# An antibody Fv against a PemK/MazF family toxin

Our starting design was an antibody Fv that sat on its target mainly through CDR-H2, with CDR-H3 and CDR-L3 alongside. The target was a bacterial PemK/MazF family toxin from a type II toxin-antitoxin system. Every structure and outcome here was computed, and none was measured.

The target: MAVKANPQPGDVILVEFPFSDVEGSKQRPAVVVSASSYPDCENEVIVLMITSQIQRAVCETDCQLWDWREAGLTTPSAVRCRPATIRMERVKSILGRLSEPDWQAVRECLRRAFGI

The starting design: VH: QVQLVQSGAEVKKPGASVKVSCKASGYTFTNSIFHWVRQAPGQGLEWMGTIEILYNRINYAQKFQGRVSMTRDTSTSTVYMELSSLRYEDTAVYYCARHSRNYFGKKKSSEDDLVVYWGQGTLVTVSS VL: QSVLTQPASVSGSPGQSITISCTGTSSDVGDGYYISWYQQHPGKAPKLMIYEDSKRASGVSSRFSGSKSGNTASLTISGLQAEDEADYYCFSLTASMRLVFGGGTKLTVL

Computed backbone of the complex, before any changes:
Amino acid sequence: MAVKANPQPGDVILVEFPFSDVEGSKQRPAVVVSASSYPDCENEVIVLMITSQIQRAVCETDCQLWDWREAGLTTPSAVRCRPATIRMERVKSILGRLSEPDWQAVRECLRRAFGI
Amino acid sequence: QVQLVQSGAEVKKPGASVKVSCKASGYTFTNSIFHWVRQAPGQGLEWMGTIEILYNRINYAQKFQGRVSMTRDTSTSTVYMELSSLRYEDTAVYYCARHSRNYFGKKKSSEDDLVVYWGQGTLVTVSS
Amino acid sequence: QSVLTQPASVSGSPGQSITISCTGTSSDVGDGYYISWYQQHPGKAPKLMIYEDSKRASGVSSRFSGSKSGNTASLTISGLQAEDEADYYCFSLTASMRLVFGGGTKLTVL
């Protein structure tokens, strides 16, 4: 597998920010939800951020990951259905992919959040 | 008041299939995670699989992979477990169990969010 | 397939205290996972006694208490009574929303 291959829908990536978060981290996991061709226009991807604070991710549109370890995460995690557009240069690495059940749950979460 | 009512006892021959139903009442069905658990005579509890109603996300125990199917019908607030290729050792009481998607959350709206509820059990006997 | 380890049986006299252990791993009993305890009388469905390691379910006597240290959870029953005679199971929700049960402990009240 090539390092730094272009991320695909369902990939779990590490996104780098210029400033640290409250806990001192400049890097945060996210899942790619944009289509494979989406970066062709502006070199961007649309992501949903992943949080380890699963006890706070209790909204209907929050999606607790069942197979977080297989996705390349180190702790129980949830996807927040709060889309963000990220420039491709902020994608540090690909950690893994969501399992098919988790990916389908994230897709349904998006459908509900957007009313489609 | 959460209640889980399961279908009645069944007698099946080896090689047949059985489909057990579990009808839920007392609150929002879609905010539920259901587990199927069985207990052979004189034995302990054995997890068979889990279904999340909202997203239809399913995980089967490896022992039953390929023989078990779990489905839901939101219009009747019912979950189903179907076990195929029955063997004599599949004789057991089959339970559905339910907890909310908020079971691990900090914001809990009621005691129902804190508790796993069980159906009354369905005896399935496999005999020739 | 992982099973949480419980003693097969324990016994005690009325009024005594007994403790049932439940031992697993960092992937099912350790930090980040909640342990529940169920009581099951013959012919009945399991009844929740303890959840979130140490919290008593509604209507459960204060004689029942739960604790967890490392990869071992414990259920303690004080002031033992005849109606406490039952099978006791620990269980955990693990990664991928799998339930893992202990093998069960038969409590006899002598």
């Amino acid at each position: 597998m090539a390092v730094k291959a272009n991320p695909q829908p369902g990939d779990v990536i590490l996104v780098e920010f210029p400033f640290s978060d409250v806990e001192g981290s400049k890097q945060r996991p996210a899942v790619v939800v944009s289509a494979s061709s989406y970066p062709d226009c502006e070199n961007e991807v649309i992501v949903l951020m992943i949080t380890s604070q699963i006890q706070r991710a209790v909204c209907e549109t929050d999606c607790q990951l069942w197979d977080w370890r297989e996705a390349g995460l180190t702790t129980p995690s949830a996807v927040r259905c709060r889309p963000a557009t990220i420039r491709m240069e902020r994608v540090k690495s690909i950690l893994g992919r969501l399992s098919e059940p988790d990916w389908q749950a994230v897709r349904e979460c998006l459908r509900r959040a957007f009313g489609i | 008041q959460v209640q889980l009512v399961q279908s009645g006892a069944e007698v099946k021959k080896p090689g047949a299939s059985v489909k057990v139903s579990c009808k839920a009442s007392g609150y929002t069905f879609t905010n539920s995670i259901f587990h199927w658990v069985r207990q052979a005579p004189g034995q302990g509890l054995e997890w068979m699989g889990t279904i999340e109603i909202l997203y239809n996300r399913i995980n089967y125990a490896q022992k039953f992979q390929g023989r078990v199917s779990m489905t839901r019908d939101t219009s009747t607030s019912t979950v189903y477990m179907e076990l195929s290729s029955l063997r004599y050792e599949d004789t057991a009481v089959y339970y559905c169990a339910r907890h909310s998607r908020n079971y691990f959350g900090k914001k809990k709206s009621s005691e129902d969010d804190l508790v796993v509820y069980w159906g009354q059990g369905t005896l399935v006997t496999v005999s020739s | 397939q992982s099973v949480l380890t419980q003693p097969a049986s324990v016994s005690g006299s009325p009024g005594q205290s007994i403790t049932i252990s439940c031992t697993g791993t960092s992937s099912d009993v350790g930090d980040g996972y909640y342990i529940s305890w169920y009581q099951q009388h013959p012919g009945k469905a399991p009844k929740l006694m303890i959840y979130e390691d140490s919290k008593r379910a509604s209507g459960v006597s204060s004689r029942f208490s739960g604790s967890k240290s490392g990869n071992t959870a414990s259920l303690t029953i004080s002031g033992l009574q005849a109606e406490d005679e039952a099978d006791y199971y620990c269980f955990s929700l693990t990664a991928s929303m799998r339930l893992v049960f202990g093998g069960g402990t038969k409590l006899t009240v002598l």

Numbering runs sequentially along each chain, not by an antibody scheme. Binder residues carry VH or VL, and all others are the target's.

VH Tyr55 lay against Cys63 and the helical residues Ala105, Glu108 and Cys109, and hydrogen-bonded to the Glu60 backbone. VH Arg57 paired with Asp102 and bonded to the Gln64 backbone. Several binder side chains surrounded Trp66, while VL Ser96 bonded to its backbone and to Asp67.

## CDR-H2 and the target helix

Binding with VH E52M, Y55I, R57I and N102M was predicted to worsen greatly, and no reliable pose emerged. Isoleucine can supply neither the tyrosine's hydroxyl nor the arginine's charge, a plausible cost, though four simultaneous changes left the blame shared.

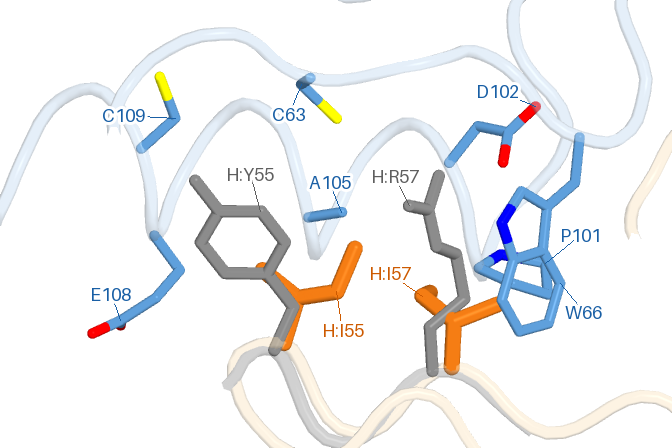
VH Y55I and R57I overlaid on the earlier pose near Cys63, Trp66 and Asp102, with old side chains gray, new ones orange and target residues blue. Throughout, dashed lines are the polar contacts of just the one model drawn; the text follows the consensus of the predictions, so the two can differ.

Adding VH T50F and Y55T was expected to make binding weaker. VH Phe50 still touched Trp66, but VH Glu52 no longer did. The short threonine reached only Ala105, which suggested that this site needed a longer side chain.

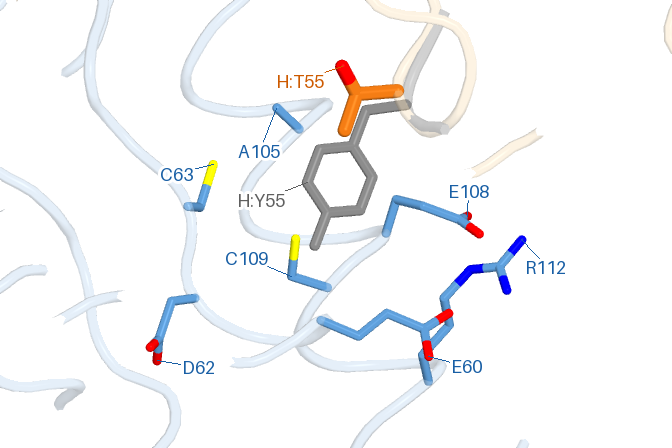
VH Y55T beside Glu60, Cys63, Ala105, Glu108 and Cys109.

Next came VH Y55Q with F104W, and the computed verdict was stabilizing. In a shifted pose, glutamine traded the ring's packing for hydrogen bonds to Arg112 and the backbones of Glu60 and Asp62. In CDR-H3, tryptophan rested on Pro76, where phenylalanine had only grazed Gln55. Either change could have helped, and this mutant became the working design.

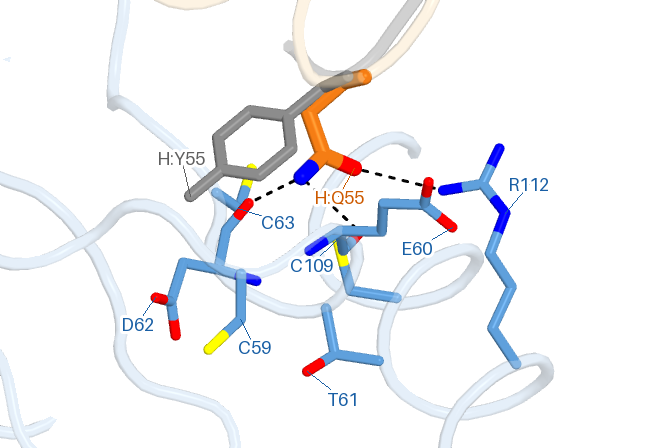
VH Y55Q near Glu60, Asp62 and Arg112, with the old binder overlaid on the new pose.

What VH R57K and G105T produced was far weaker predicted binding, with no dependable pose. The arginine had bonded to the Gln64 and Pro101 backbones while pairing with Asp102. Lysine kept the charge but perhaps could not replace that branched network. Threonine might also have strained CDR-H3 where glycine had been.

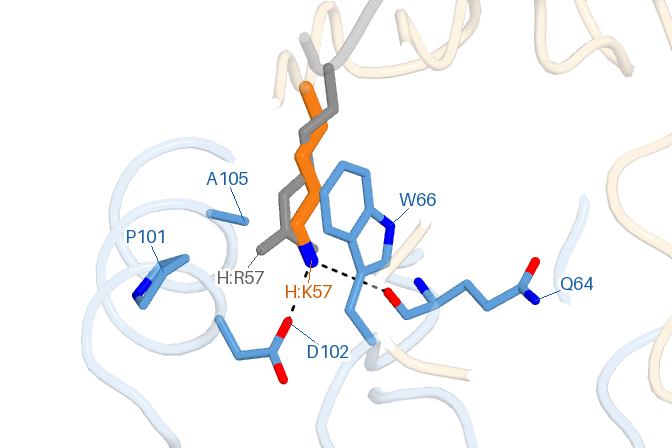
VH R57K among Gln64, Trp66, Pro101 and Asp102.

Modelled binding with VH R57T and G105E plus VL Y33F and S96V fell sharply, again without a trustworthy pose. The changes removed the charge facing Asp102 and the serine hydroxyl facing Asp67, and altered the ring lying on Arg69. Any of them might have mattered.

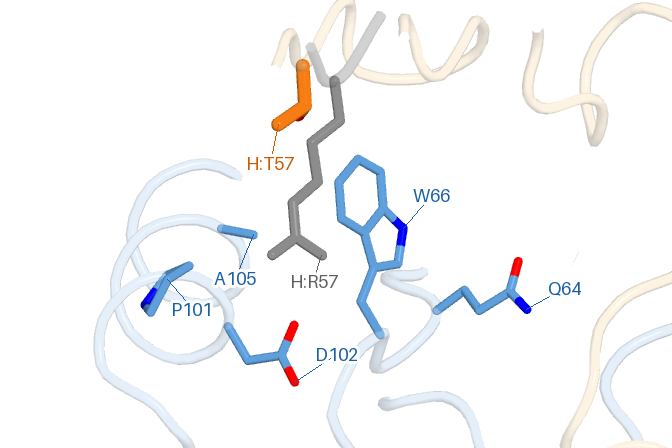
VH R57T overlaid on the earlier pose near Gln64, Trp66 and Asp102.

## The CDR3 loops and their neighbours

Adding VH Q55Y, R101W and E111D with VL Y33E was predicted to weaken binding greatly. The pose moved, and VH Tyr55 regained its packing but made no hydrogen bonds. VH Trp101 touched Gln64, whereas arginine had met Ile54, Ala57 and Gln64. VL Glu33 formed a salt bridge with Arg69, evidently too little to compensate.

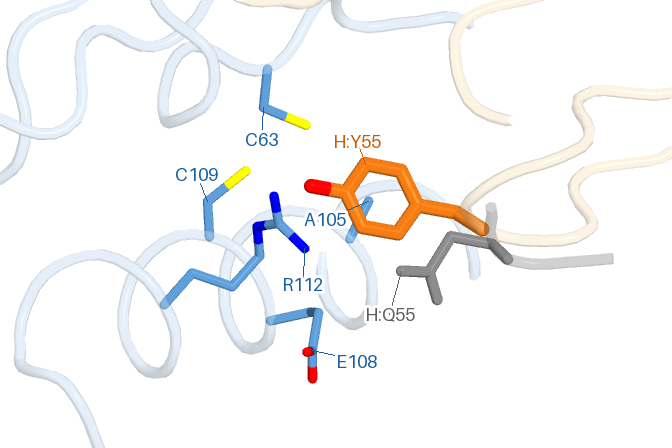
VH Q55Y near Cys63, Ala105, Glu108 and Cys109, with the old binder overlaid on the new pose.

The following mutant combined VH R57V and R101L with VL S96D and M97V, and was computed to be strongly destabilizing. No pose was reliable enough to read. Both arginines lost their hydrogen-bonding tips, the side chain on Trp66 in CDR-L3 was shortened, and the new aspartate may have repelled Asp67.

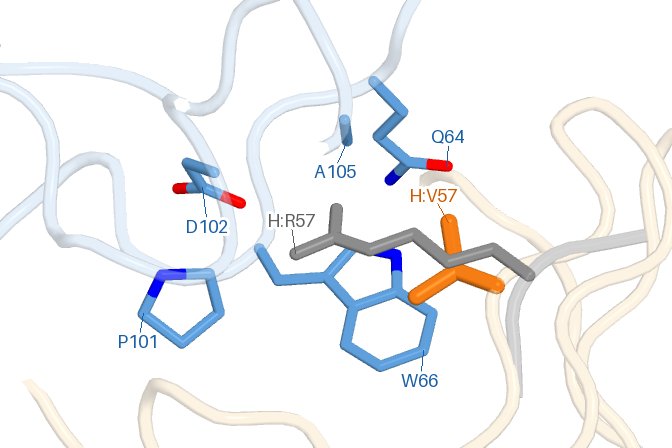
VH R57V overlaid on the earlier pose near Gln64, Trp66 and Asp102.

VH Q55Y, N102L and G105A, together with VL G32Y, gave tighter predicted binding. The pose shifted, and this time VH Tyr55 both packed and bonded to the Glu60 and Asp62 backbones. VH Leu102 settled on Val58 and VL Tyr32 on Pro76, while VH Ala105 made only glancing contact. Covering those nonpolar target residues probably helped, although no change was isolated. All four entered the working design.

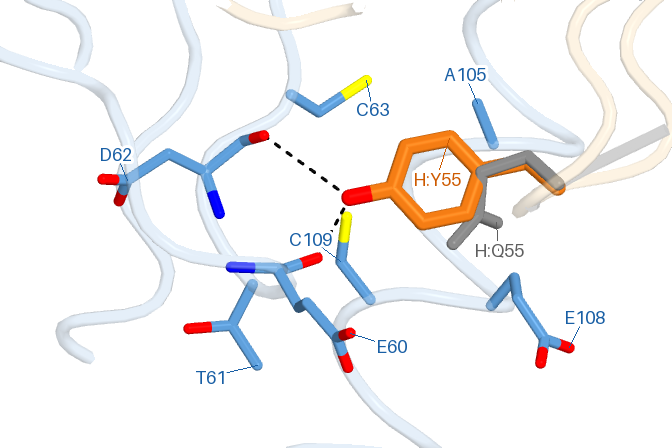
VH Q55Y near Glu60, Asp62, Cys63 and Cys109, with the old binder overlaid on the new pose.

## The rim, from Arg112 to Pro76

Binding with VH L54V and N56S plus VL Y32E and S96A was predicted to deteriorate badly. Valine hardly reached Arg112, where leucine had packed and made a backbone hydrogen bond. VL Glu32 left Pro76, and VL Ala96 lost the serine's bonds to Trp66 and Trp68. The interface seemed to have loosened on both sides.

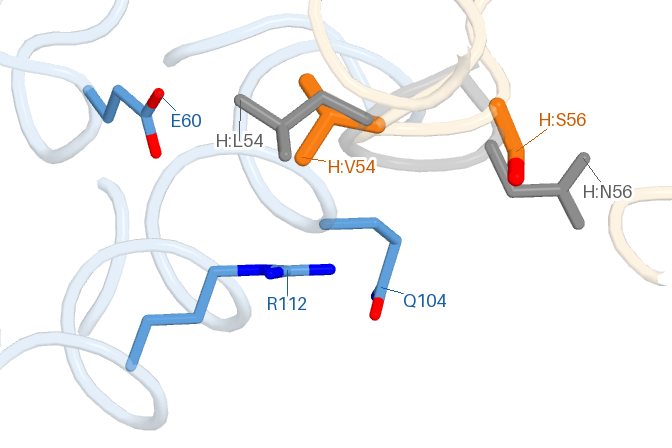
VH L54V and N56S near Glu60, Gln104 and Arg112.

Introducing VH E52D, L102N and W104F with VL Y32G was expected to make binding much weaker. VH Asp52 still touched Trp66. The other three changes restored starting residues and gave up packing on Val58, Ile54 and Pro76, respectively. That supported the value of those larger side chains as a group.

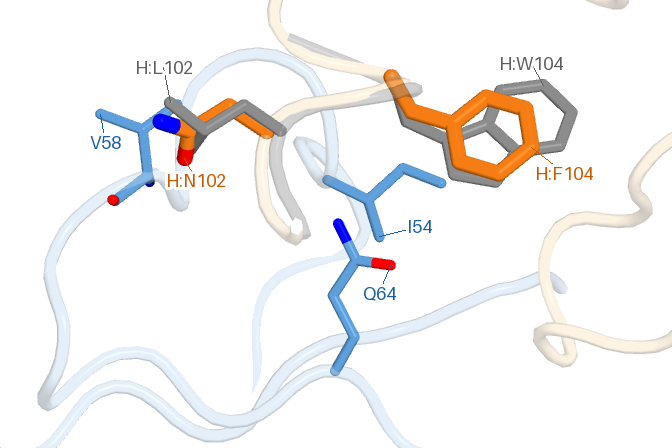
VH W104F and L102N near Ile54, Val58 and Gln64.

For VH V116F with VL D53N, the computed verdict was stabilizing. Neither position touched the target steadily, before or after, so direct contacts did not explain the gain. Elsewhere, VL Tyr32 spread onto Trp68 and Thr75 and VL Ser96 rearranged its bonds, hinting at an indirect effect. Both changes joined the working design.

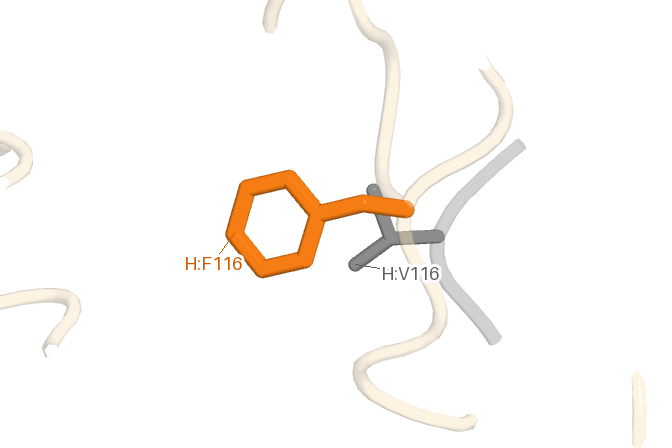
VH V116F, with no target residue close enough to be drawn.

What VH L54F and VL A95I produced was much weaker modelled binding. Phenylalanine kept the packing on Glu60 and Arg112 but not the backbone bond. Isoleucine reached Ile54, Gln64, Trp68 and Pro76, where alanine had only brushed Trp66. Yet the pose shifted, and CDR-H3 lost contacts with Ile54, Gln55 and Val58. The added bulk may have displaced that loop.

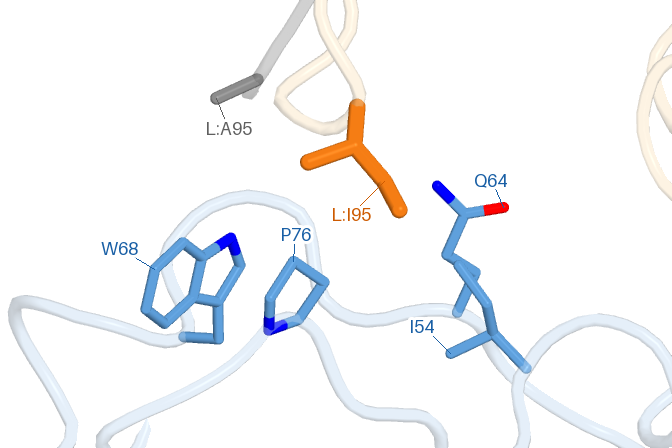
VL A95I near Ile54, Gln64, Trp68 and Pro76, with the old binder overlaid on the new pose.

## Around Cys63 and Trp66

Predicted binding with VH Y55E and VL S96I dropped steeply, leaving no credible pose. Glutamate would bring negative charge near Glu60, Asp62 and Glu108, which the neutral tyrosine and glutamine had avoided. Isoleucine, meanwhile, had no hydroxyl to offer Asp67.

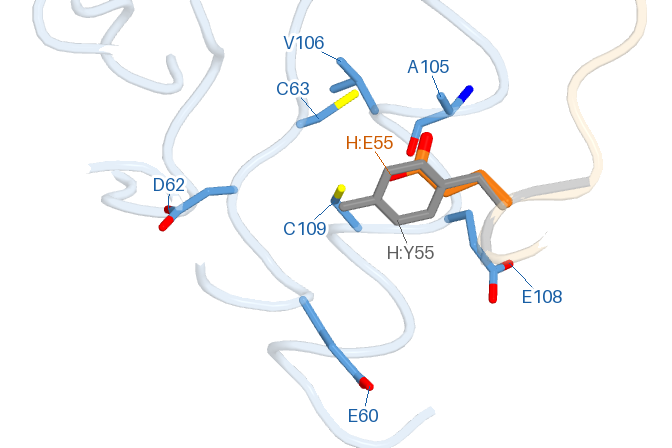
VH Y55E overlaid on the earlier pose near Glu60, Asp62, Cys63 and Glu108.

Adding VH W104Y and VL S96N was expected to weaken binding. Tryptophan had spanned Ile54, Gln64 and Pro76, while tyrosine merely skimmed Gln55 and Gln64. Like phenylalanine, it was perhaps too small. Asparagine leaned on Trp66 but lost the serine's hydrogen bonds, and VL Tyr32 left Trp68 and Thr75.

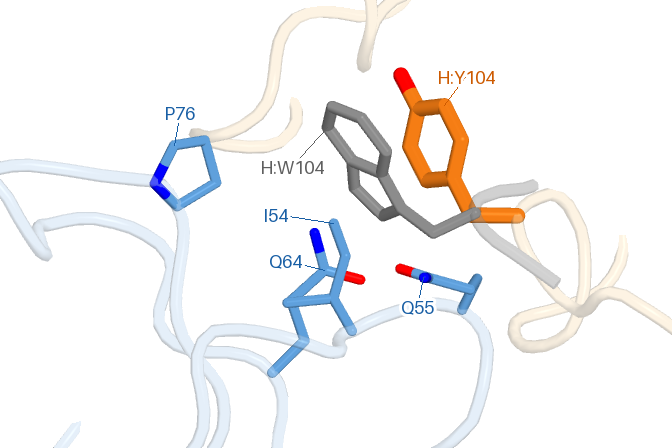
VH W104Y near Ile54, Gln55, Gln64 and Pro76.

Then came VH L54Q with VL Y32K, computed to be strongly destabilizing. Glutamine kept only the packing on Arg112, and neighbouring VH Tyr55 lost Asp62 and Cys63. Lysine scarcely met Thr75 and Pro76 and missed Trp68, suggesting that this patch suited a ring better than either charge.

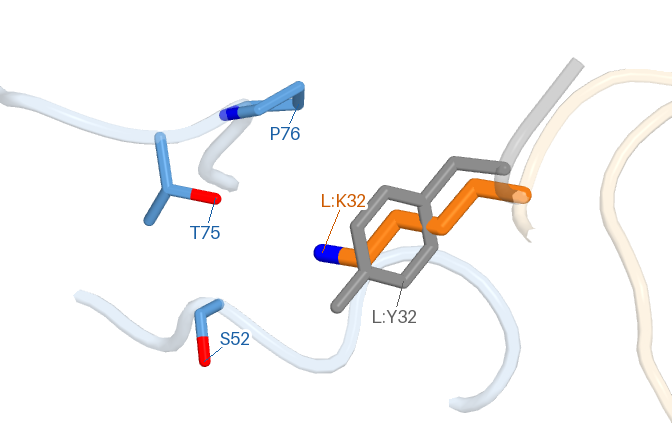
VL Y32K near Thr75 and Pro76, with the old binder overlaid on the new pose.

VH T30N and R57N yielded far weaker predicted binding. The first change gave up only a faint touch on Glu60. VH Asn57 stayed on Trp66 and Pro101 and bonded to the latter's backbone, but lost the Asp102 salt bridge and the Gln64 bond, the likelier cost. VH Lys106 also let go of Gln55.

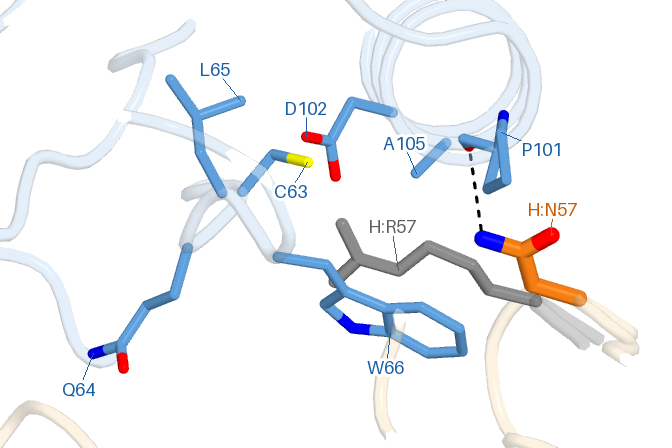
VH R57N near Gln64, Trp66, Pro101 and Asp102.

## What this surface asks of a binder

The best design was the mutant that introduced VH V116F and VL D53N. It also carried VH N102L, F104W and G105A and VL G32Y, with VH Tyr55 restored. Its modelled interface was confident, and its predicted binding was far better than at the start.

Its sequence: VH: QVQLVQSGAEVKKPGASVKVSCKASGYTFTNSIFHWVRQAPGQGLEWMGTIEILYNRINYAQKFQGRVSMTRDTSTSTVYMELSSLRYEDTAVYYCARHSRLYWAKKKSSEDDLVFYWGQGTLVTVSS VL: QSVLTQPASVSGSPGQSITISCTGTSSDVGDYYYISWYQQHPGKAPKLMIYENSKRASGVSSRFSGSKSGNTASLTISGLQAEDEADYYCFSLTASMRLVFGGGTKLTVL

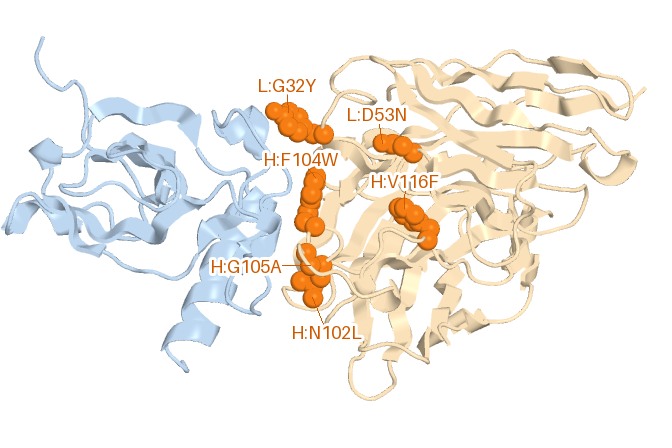
The whole final complex, with the target pale blue, the binder pale orange and side chains that differ from the start as orange spheres.

The predictions favored arginine at VH 57, facing Asp102 and the Gln64 backbone. Every mutant replacing it fared far worse, though always with other changes present. At VH 55 they favored a long, neutral side chain able to bond to the Glu60 and Asp62 backbones, either glutamine or tyrosine, which also packed on the helix. They preferred leucine at VH 54 against Arg112 and a small serine at VL 96 beside Asp67, with VH Glu52, VH Asn59 and VL Met97 around Trp66.

The nonpolar patches appeared to want covering: Val58 by VH Leu102, Ile54 and Pro76 by VH Trp104, and Trp68, Thr75 and Pro76 by VL Tyr32. The predictions argued against short or acidic residues at VH 55, charge at VL 32, smaller rings at VH 104, and bulk at VL 95 that might push CDR-H3 off the target.